The target is a helix-hairpin-helix domain-containing protein from Phenylobacterium.

Target sequence: MDLNTASVESMAKLVGLDRAYDLLLWRPYLDWSELGAVPGFGPALIAKLKTAGARIKLPGDPRTFCDQLNLPR

Starting nanobody, numbered sequentially along the chain: EVQLVESGGGVVQPGGSLRLSCAASGSTSGIRRMYWYRQAAGIERELIATISRGGSTLYVDSVKGRFTISRDNSENTMYLQMNSLRAEDTGLYYCAALRILGRERYVYWGQGTLVTVSS

Backbone model:
Amino acid sequence: MDLNTASVESMAKLVGLDRAYDLLLWRPYLDWSELGAVPGFGPALIAKLKTAGARIKLPGDPRTFCDQLNLPR
Amino acid sequence: EVQLVESGGGVVQPGGSLRLSCAASGSTSGIRRMYWYRQAAGIERELIATISRGGSTLYVDSVKGRFTISRDNSENTMYLQMNSLRAEDTGLYYCAALRILGRERYVYWGQGTLVTVSS
Repeated sequence: MDLNTASVESMAKLVGLDRAYDLLLWRPYLDWSELGAVPGFGPALIAKLKTAGARIKLPGDPRTFCDQLNLPR
Repeated sequence: EVQLVESGGGVVQPGGSLRLSCAASGSTSGIRRMYWYRQAAGIERELIATISRGGSTLYVDSVKGRFTISRDNSENTMYLQMNSLRAEDTGLYYCAALRILGRERYVYWGQGTLVTVSS
């Protein structure tokens, strides 16, 4: 499961619905360190996600994220 | 409430190197990600590189292998090492920071530092 593209339903099975919506809110993620800043995402929950096979997939080009963040390309 | 100050720009010959710095001050604890942009005359500002708080980096193809973005141990200063400079690298280089506070996202910009590559 890619945390940048997974459905809220898939994420909610692992973290619950409220936390799944918080994950959506702070997309996109560049790495696991960026999840630690999301409220409620401490080391135990991050370890649970990693053990469940969650991944953070990056594009090769950083401009892929610009539209989501309202940043210049 | 975040201030960004770029430095290190100057005039160099093609093939030369420069190291840019971006010092962040103020409410820096919420800075999640930082960026380098550049703007040549008559062109819109373009993203060239980004670095996460955790050190993950991405580059546009035009600078891969020549430019390296990094952060120091303080996490308040970002660097851009520019090697093998070309005339097309000439422009105003901007630092930007993405800050998260509560459910709000804020983007902060520096004023830019000028890089001129000319023979």

All structures and binding effects described here, however plausible, are computed predictions rather than measurements.

The double mutant R32→K/S52→T is predicted to be neutral. In the binder's CDR1, lysine keeps arginine's hydrogen bond to the backbone of target W26 and adds one to that of P28, but gives up the Y29 contact and the salt bridge with E34. In CDR2, threonine preserves serine's hydrogen bond to target D31. Gains and losses may cancel, and the starting design remains the baseline.

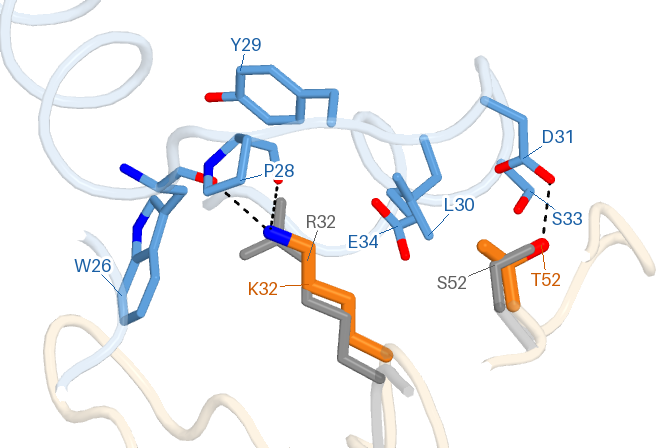
R32→K/S52→T near target W26, P28, D31 and E34, with old side chains in gray, new ones in orange and target residues in blue. Only one of the repeated predictions is pictured each time, with dashes for its possible hydrogen bonds; the text follows the consensus of the predictions, so the two can differ.

I100→V/G102→R, in CDR3, is predicted to leave binding unchanged. Valine rests against target W26 as isoleucine does, and residue 102 only grazes that ring as either glycine or arginine. Binder L98 loses contact with target L69 at no evident net cost. Neither substitution is kept.

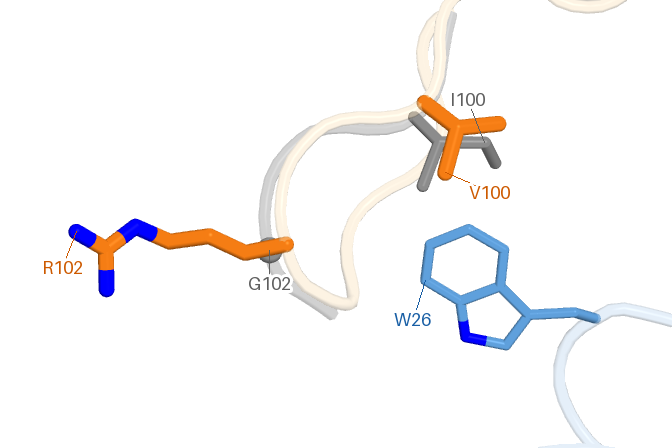
I100→V/G102→R beside target W26.

The calculation is also indifferent to G102→E, which is set aside. Glutamate, like glycine, hardly reaches target W26, suggesting that this position is too peripheral for its charge to matter.

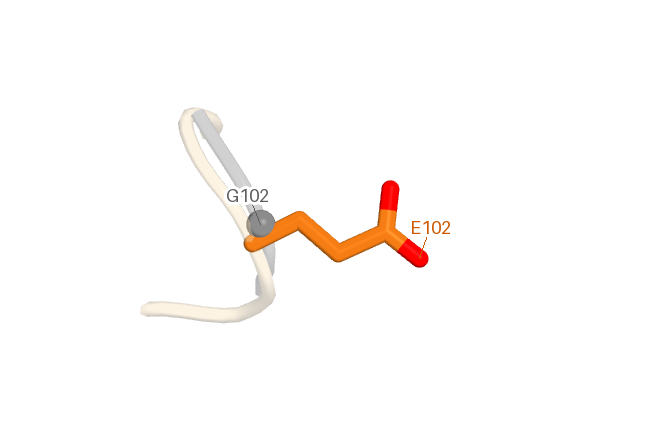
G102→E, with no target residue near enough to be drawn.

R33→Y/L58→A is predicted to impair binding and is discarded. Tyrosine retains the hydrogen bond to the target's P28 backbone and the contact with L30, but replaces the E34 salt bridge with a hydrogen bond. Alanine still touches target P62. Elsewhere, binder R32 loses packing against target E34, binder G54 its hydrogen bond to target S33, and binder R105 its contact with target W26. Either substitution could be responsible for this loosening.

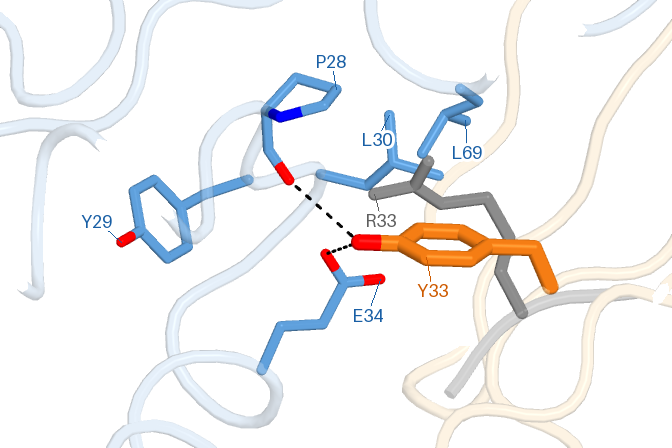
R33→Y among target P28, Y29, L30 and E34.

On its own, R32→K is predicted to be neutral. Lysine again trades the target's E34 salt bridge and Y29 contact for a hydrogen bond to the P28 backbone. Either long, cationic donor apparently suits this site, and the baseline keeps arginine.

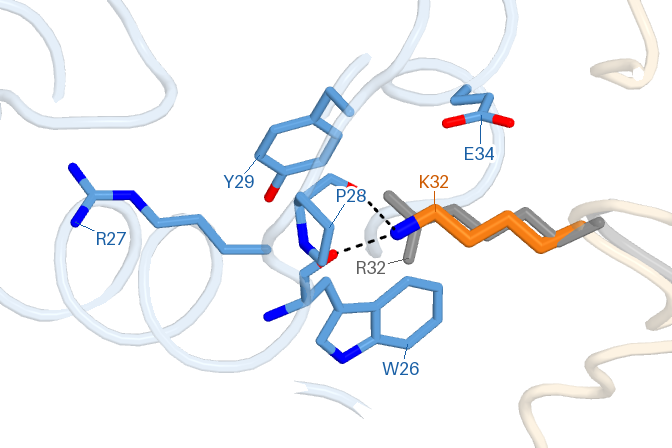
R32→K with target W26, P28, Y29 and E34.

The calculation strongly disfavors S56→L/L58→K. In the baseline, binder S56 hydrogen-bonds to target D31, and binder L58 lies against target P62. The mutant cannot be placed reliably on the target, so its contacts are unknown. Removing a hydroxyl beside a carboxylate and bringing a charge to a nonpolar patch are both plausible costs. The pair is dropped.

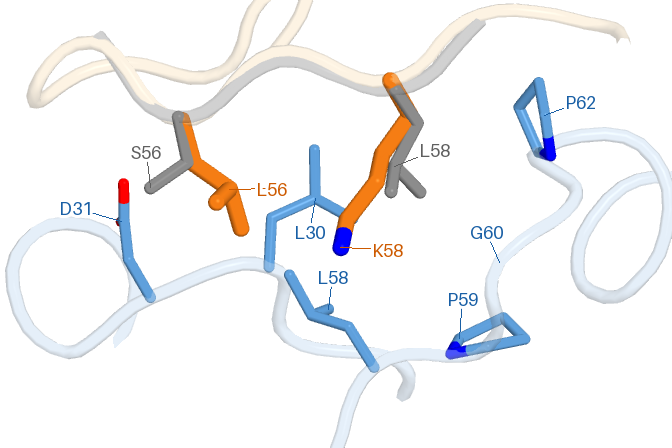
S56→L/L58→K laid onto the baseline pose, near target L30, D31, L58 and P62.

I100→M is predicted to improve binding. Methionine contacts target W26, as isoleucine does, while binder R105 gains a hydrogen bond to the backbone of target L25. A flexible, sulfur-containing chain may fit the indole ring better than β-branched isoleucine or valine, allowing the loop to settle. This mutant becomes the baseline.

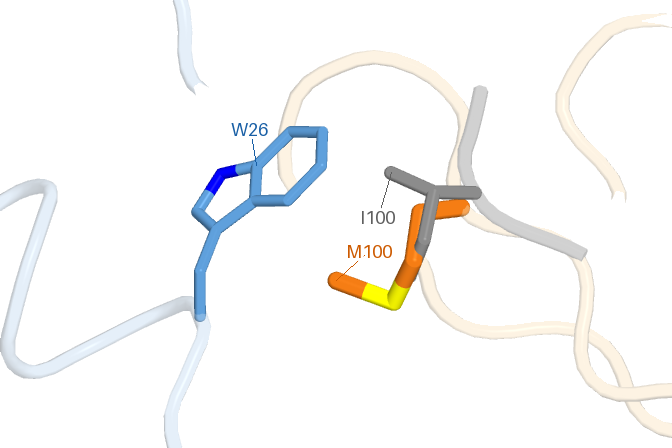
I100→M against target W26.

Against this baseline, L58→P/V107→I is neither favored nor disfavored by the calculation. Leucine at binder position 58 touches the target's own L58 and P62, whereas proline touches its L30 and P62. Isoleucine takes over valine's contact with target L71. Both sites stay nonpolar, which may explain the tolerance, and neither change is carried forward.

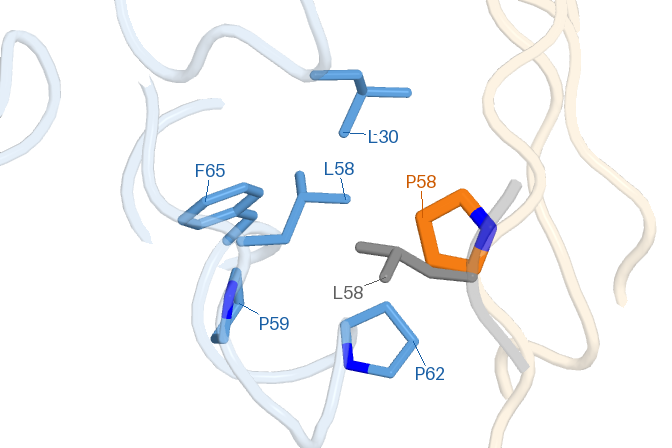
Binder L58→P near target L30, L58, P62 and F65.

S52→N/G54→Y is predicted to be beneficial. Asparagine keeps serine's packing and its hydrogen bond to target D31, and the longer amide also bonds to E34. Tyrosine exchanges glycine's backbone hydrogen bond to target S33 for packing against S33 and E34. Fuller engagement of this acidic patch probably helps, although the contributions cannot be separated. Both substitutions join M100 in the baseline, where binder L58 now also reaches target F65.

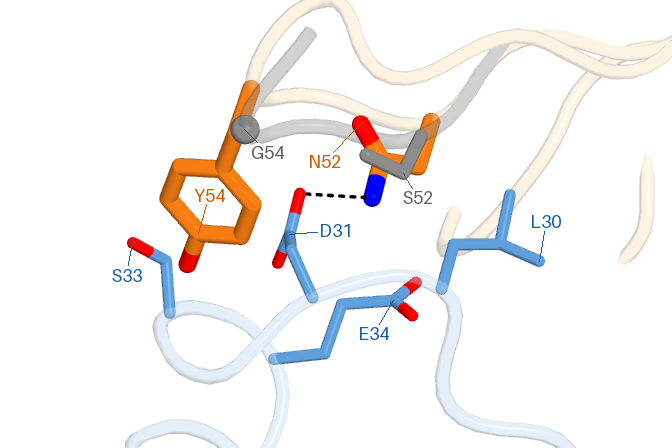
S52→N/G54→Y beside target L30, D31, S33 and E34.

R105→I is predicted to impair binding severely. In the current baseline, the arginine hydrogen-bonds to the backbone of target Q68 and lies along L69. Isoleucine does neither and instead meets target F65, which binder L58 no longer touches. The site seems to need a long chain with a polar tip, and arginine stays.

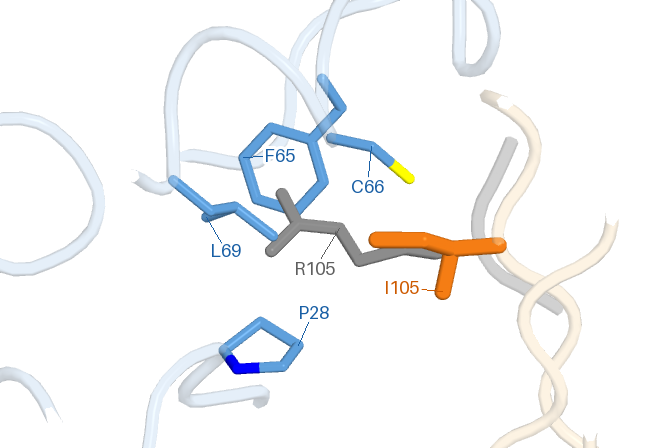
R105→I near target F65, C66 and L69, with the old binder laid onto the new pose.

The mutant R105→I/Y106→F is likewise strongly disfavored by the calculation, and is rejected. No dependable bound arrangement emerges. Binder Y106 has no persistent target contact in the baseline, so losing the arginine may be explanation enough; phenylalanine offers no evident rescue.

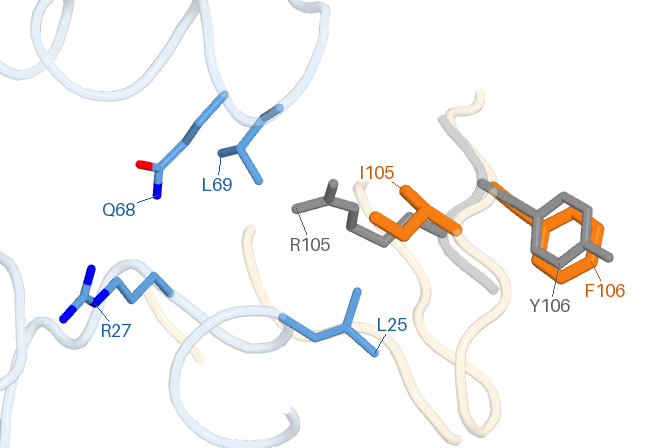
R105→I/Y106→F laid onto the baseline pose, near target L25, R27, Q68 and L69.

R32→Y/L98→S is predicted to be highly deleterious. Tyrosine still touches target W26, but forfeits the backbone hydrogen bonds to W26 and P28 and the contact with E34. Serine abandons target L69 and only brushes P72. Despite some new packing elsewhere, binder R33 releases target L30, and framework L47 loses target R63 and its backbone pairing with R73. The disturbance is widespread and cannot be assigned to one substitution, and neither is retained.

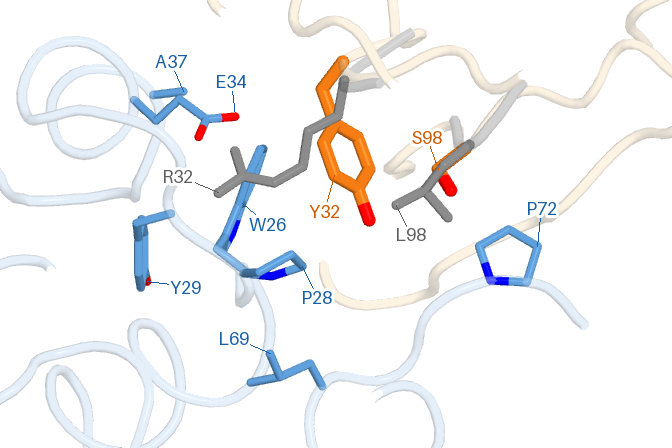
R32→Y/L98→S with target W26, P28, E34, L69 and P72.

No change in binding is predicted for G30→S. Neither residue makes a lasting contact with the target, and the loss of packing between binder S56 and target L30 appears inconsequential. The baseline stands.

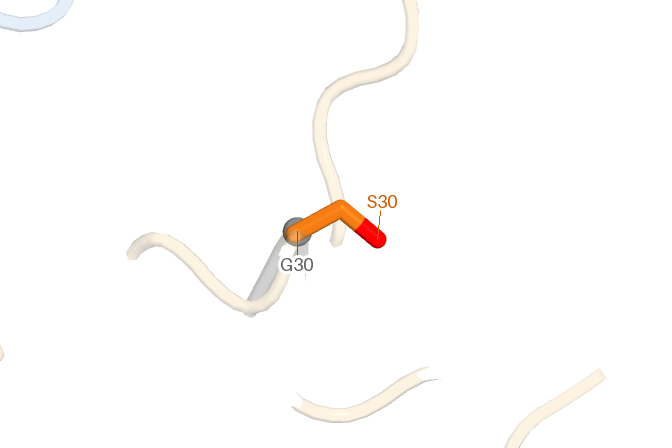
G30→S, with no target residue within drawing distance.

The calculation favors R33→H/Y54→K. Histidine gives up arginine's hydrogen bond to the target's P28 backbone and its E34 salt bridge, instead nestling against P28, L30 and E34 and hydrogen-bonding to E34. Lysine keeps only the target S33 contact, though its charge may complement the nearby acids. Binder M100 gains target L25, while binder S56 and L58 lose contact with target L30. A compact polar ring may fit position 33 well, but either substitution could supply the gain. Both enter the baseline.

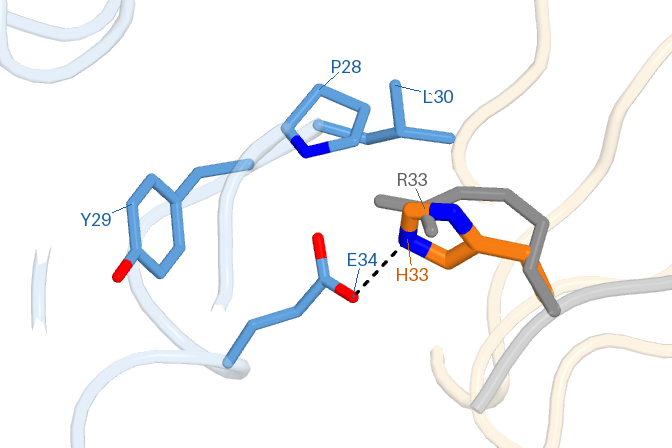
R33→H among target P28, Y29, L30 and E34.

H33→R/L101→P is predicted to impair binding greatly and is not adopted. Arginine recovers its bonds to the target's P28 backbone and E34, and residue 101 has no steady contact before or after. Binder M100 loses target L25, although binder R105 gains a hydrogen bond to that residue's backbone. Since arginine serves at position 33 in earlier baselines, proline may be distorting CDR3, but the mutant does not isolate that effect.

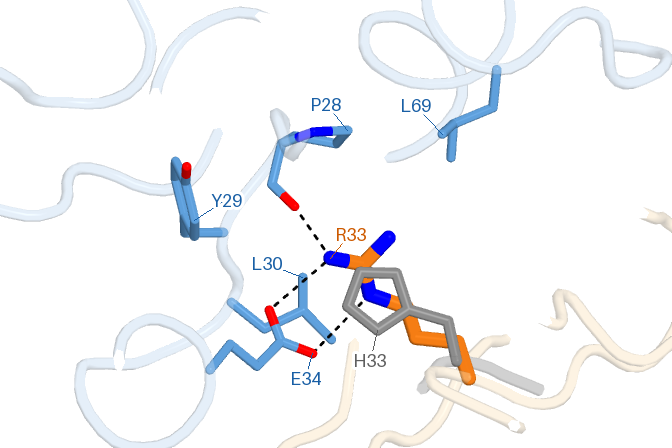
H33→R near target P28, L30, E34 and L69.

R32→L/Y35→L is predicted to be deleterious. Leucine at position 32 cannot reproduce the hydrogen bonds to the target's W26 and P28 backbone or the E34 salt bridge. At position 35, leucine scarcely reaches target L71, against which tyrosine rests. Both shorter side chains seem to fall away from their partners, and the baseline is unchanged.

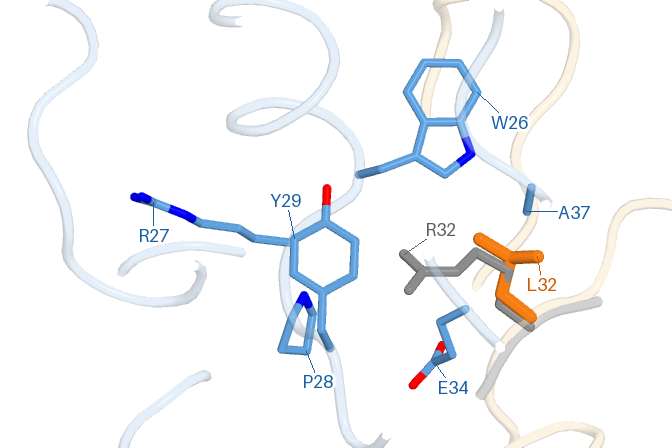
R32→L with target W26, P28, E34 and A37.

T50→L is disfavored by the calculation. Threonine only skims target L30 and P62, whereas leucine sits against L30. Binder S56 also regains that contact, and binder E46 forms a salt bridge with target R63. These added contacts do not explain the outcome. Threonine is retained.

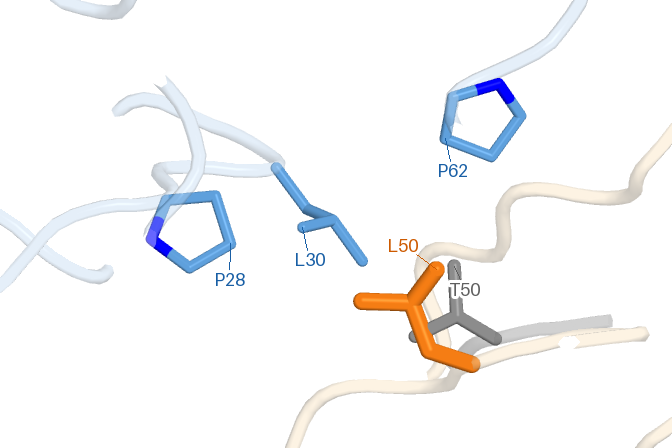
T50→L near target P28, L30 and P62.

The best design overall carries R33→H/S52→N/G54→K/I100→M and is predicted to bind far better than the starting nanobody.

Final sequence: EVQLVESGGGVVQPGGSLRLSCAASGSTSGIRHMYWYRQAAGIERELIATINRKGSTLYVDSVKGRFTISRDNSENTMYLQMNSLRAEDTGLYYCAALRMLGRERYVYWGQGTLVTVSS

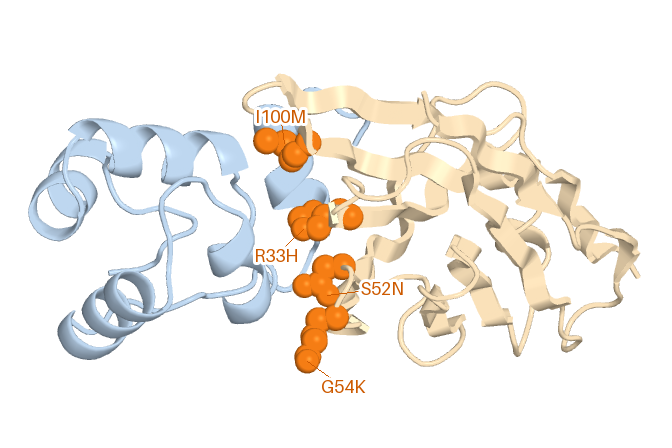
The final complex, with the target in pale blue, the binder in pale orange and the side chains that differ from the start as orange spheres.

For this target, the predictions favor a binder that surrounds the acidic D31 and E34 and the nearby backbone with hydrogen-bond donors. Binder position 32 suits a long cationic residue, either arginine or lysine. Histidine at 33, asparagine at 52 and lysine at 54 form the best combination seen, though none is tested alone, and binder S56 adds a hydrogen bond to target D31.

In CDR3, the predictions favor methionine at 100 against target L25 and W26, and arginine at 105 against target Q68 and L69; binder R103, never varied, pairs with target D22. Nonpolar residues at binder positions 58 and 107, with Y35, cover the target's C-terminal stretch. They are supported by the unaltered framework residues Y37, L47, V60, K64 and W109.

The calculations argue most directly against isoleucine at 105 and leucine at 50. With less certainty, because the evidence comes from double mutants, they also discourage uncharged residues at 32, proline at 101, and leucine at 56 together with lysine at 58. Substitutions at the peripheral binder positions 30 and 102 offer no predicted gain.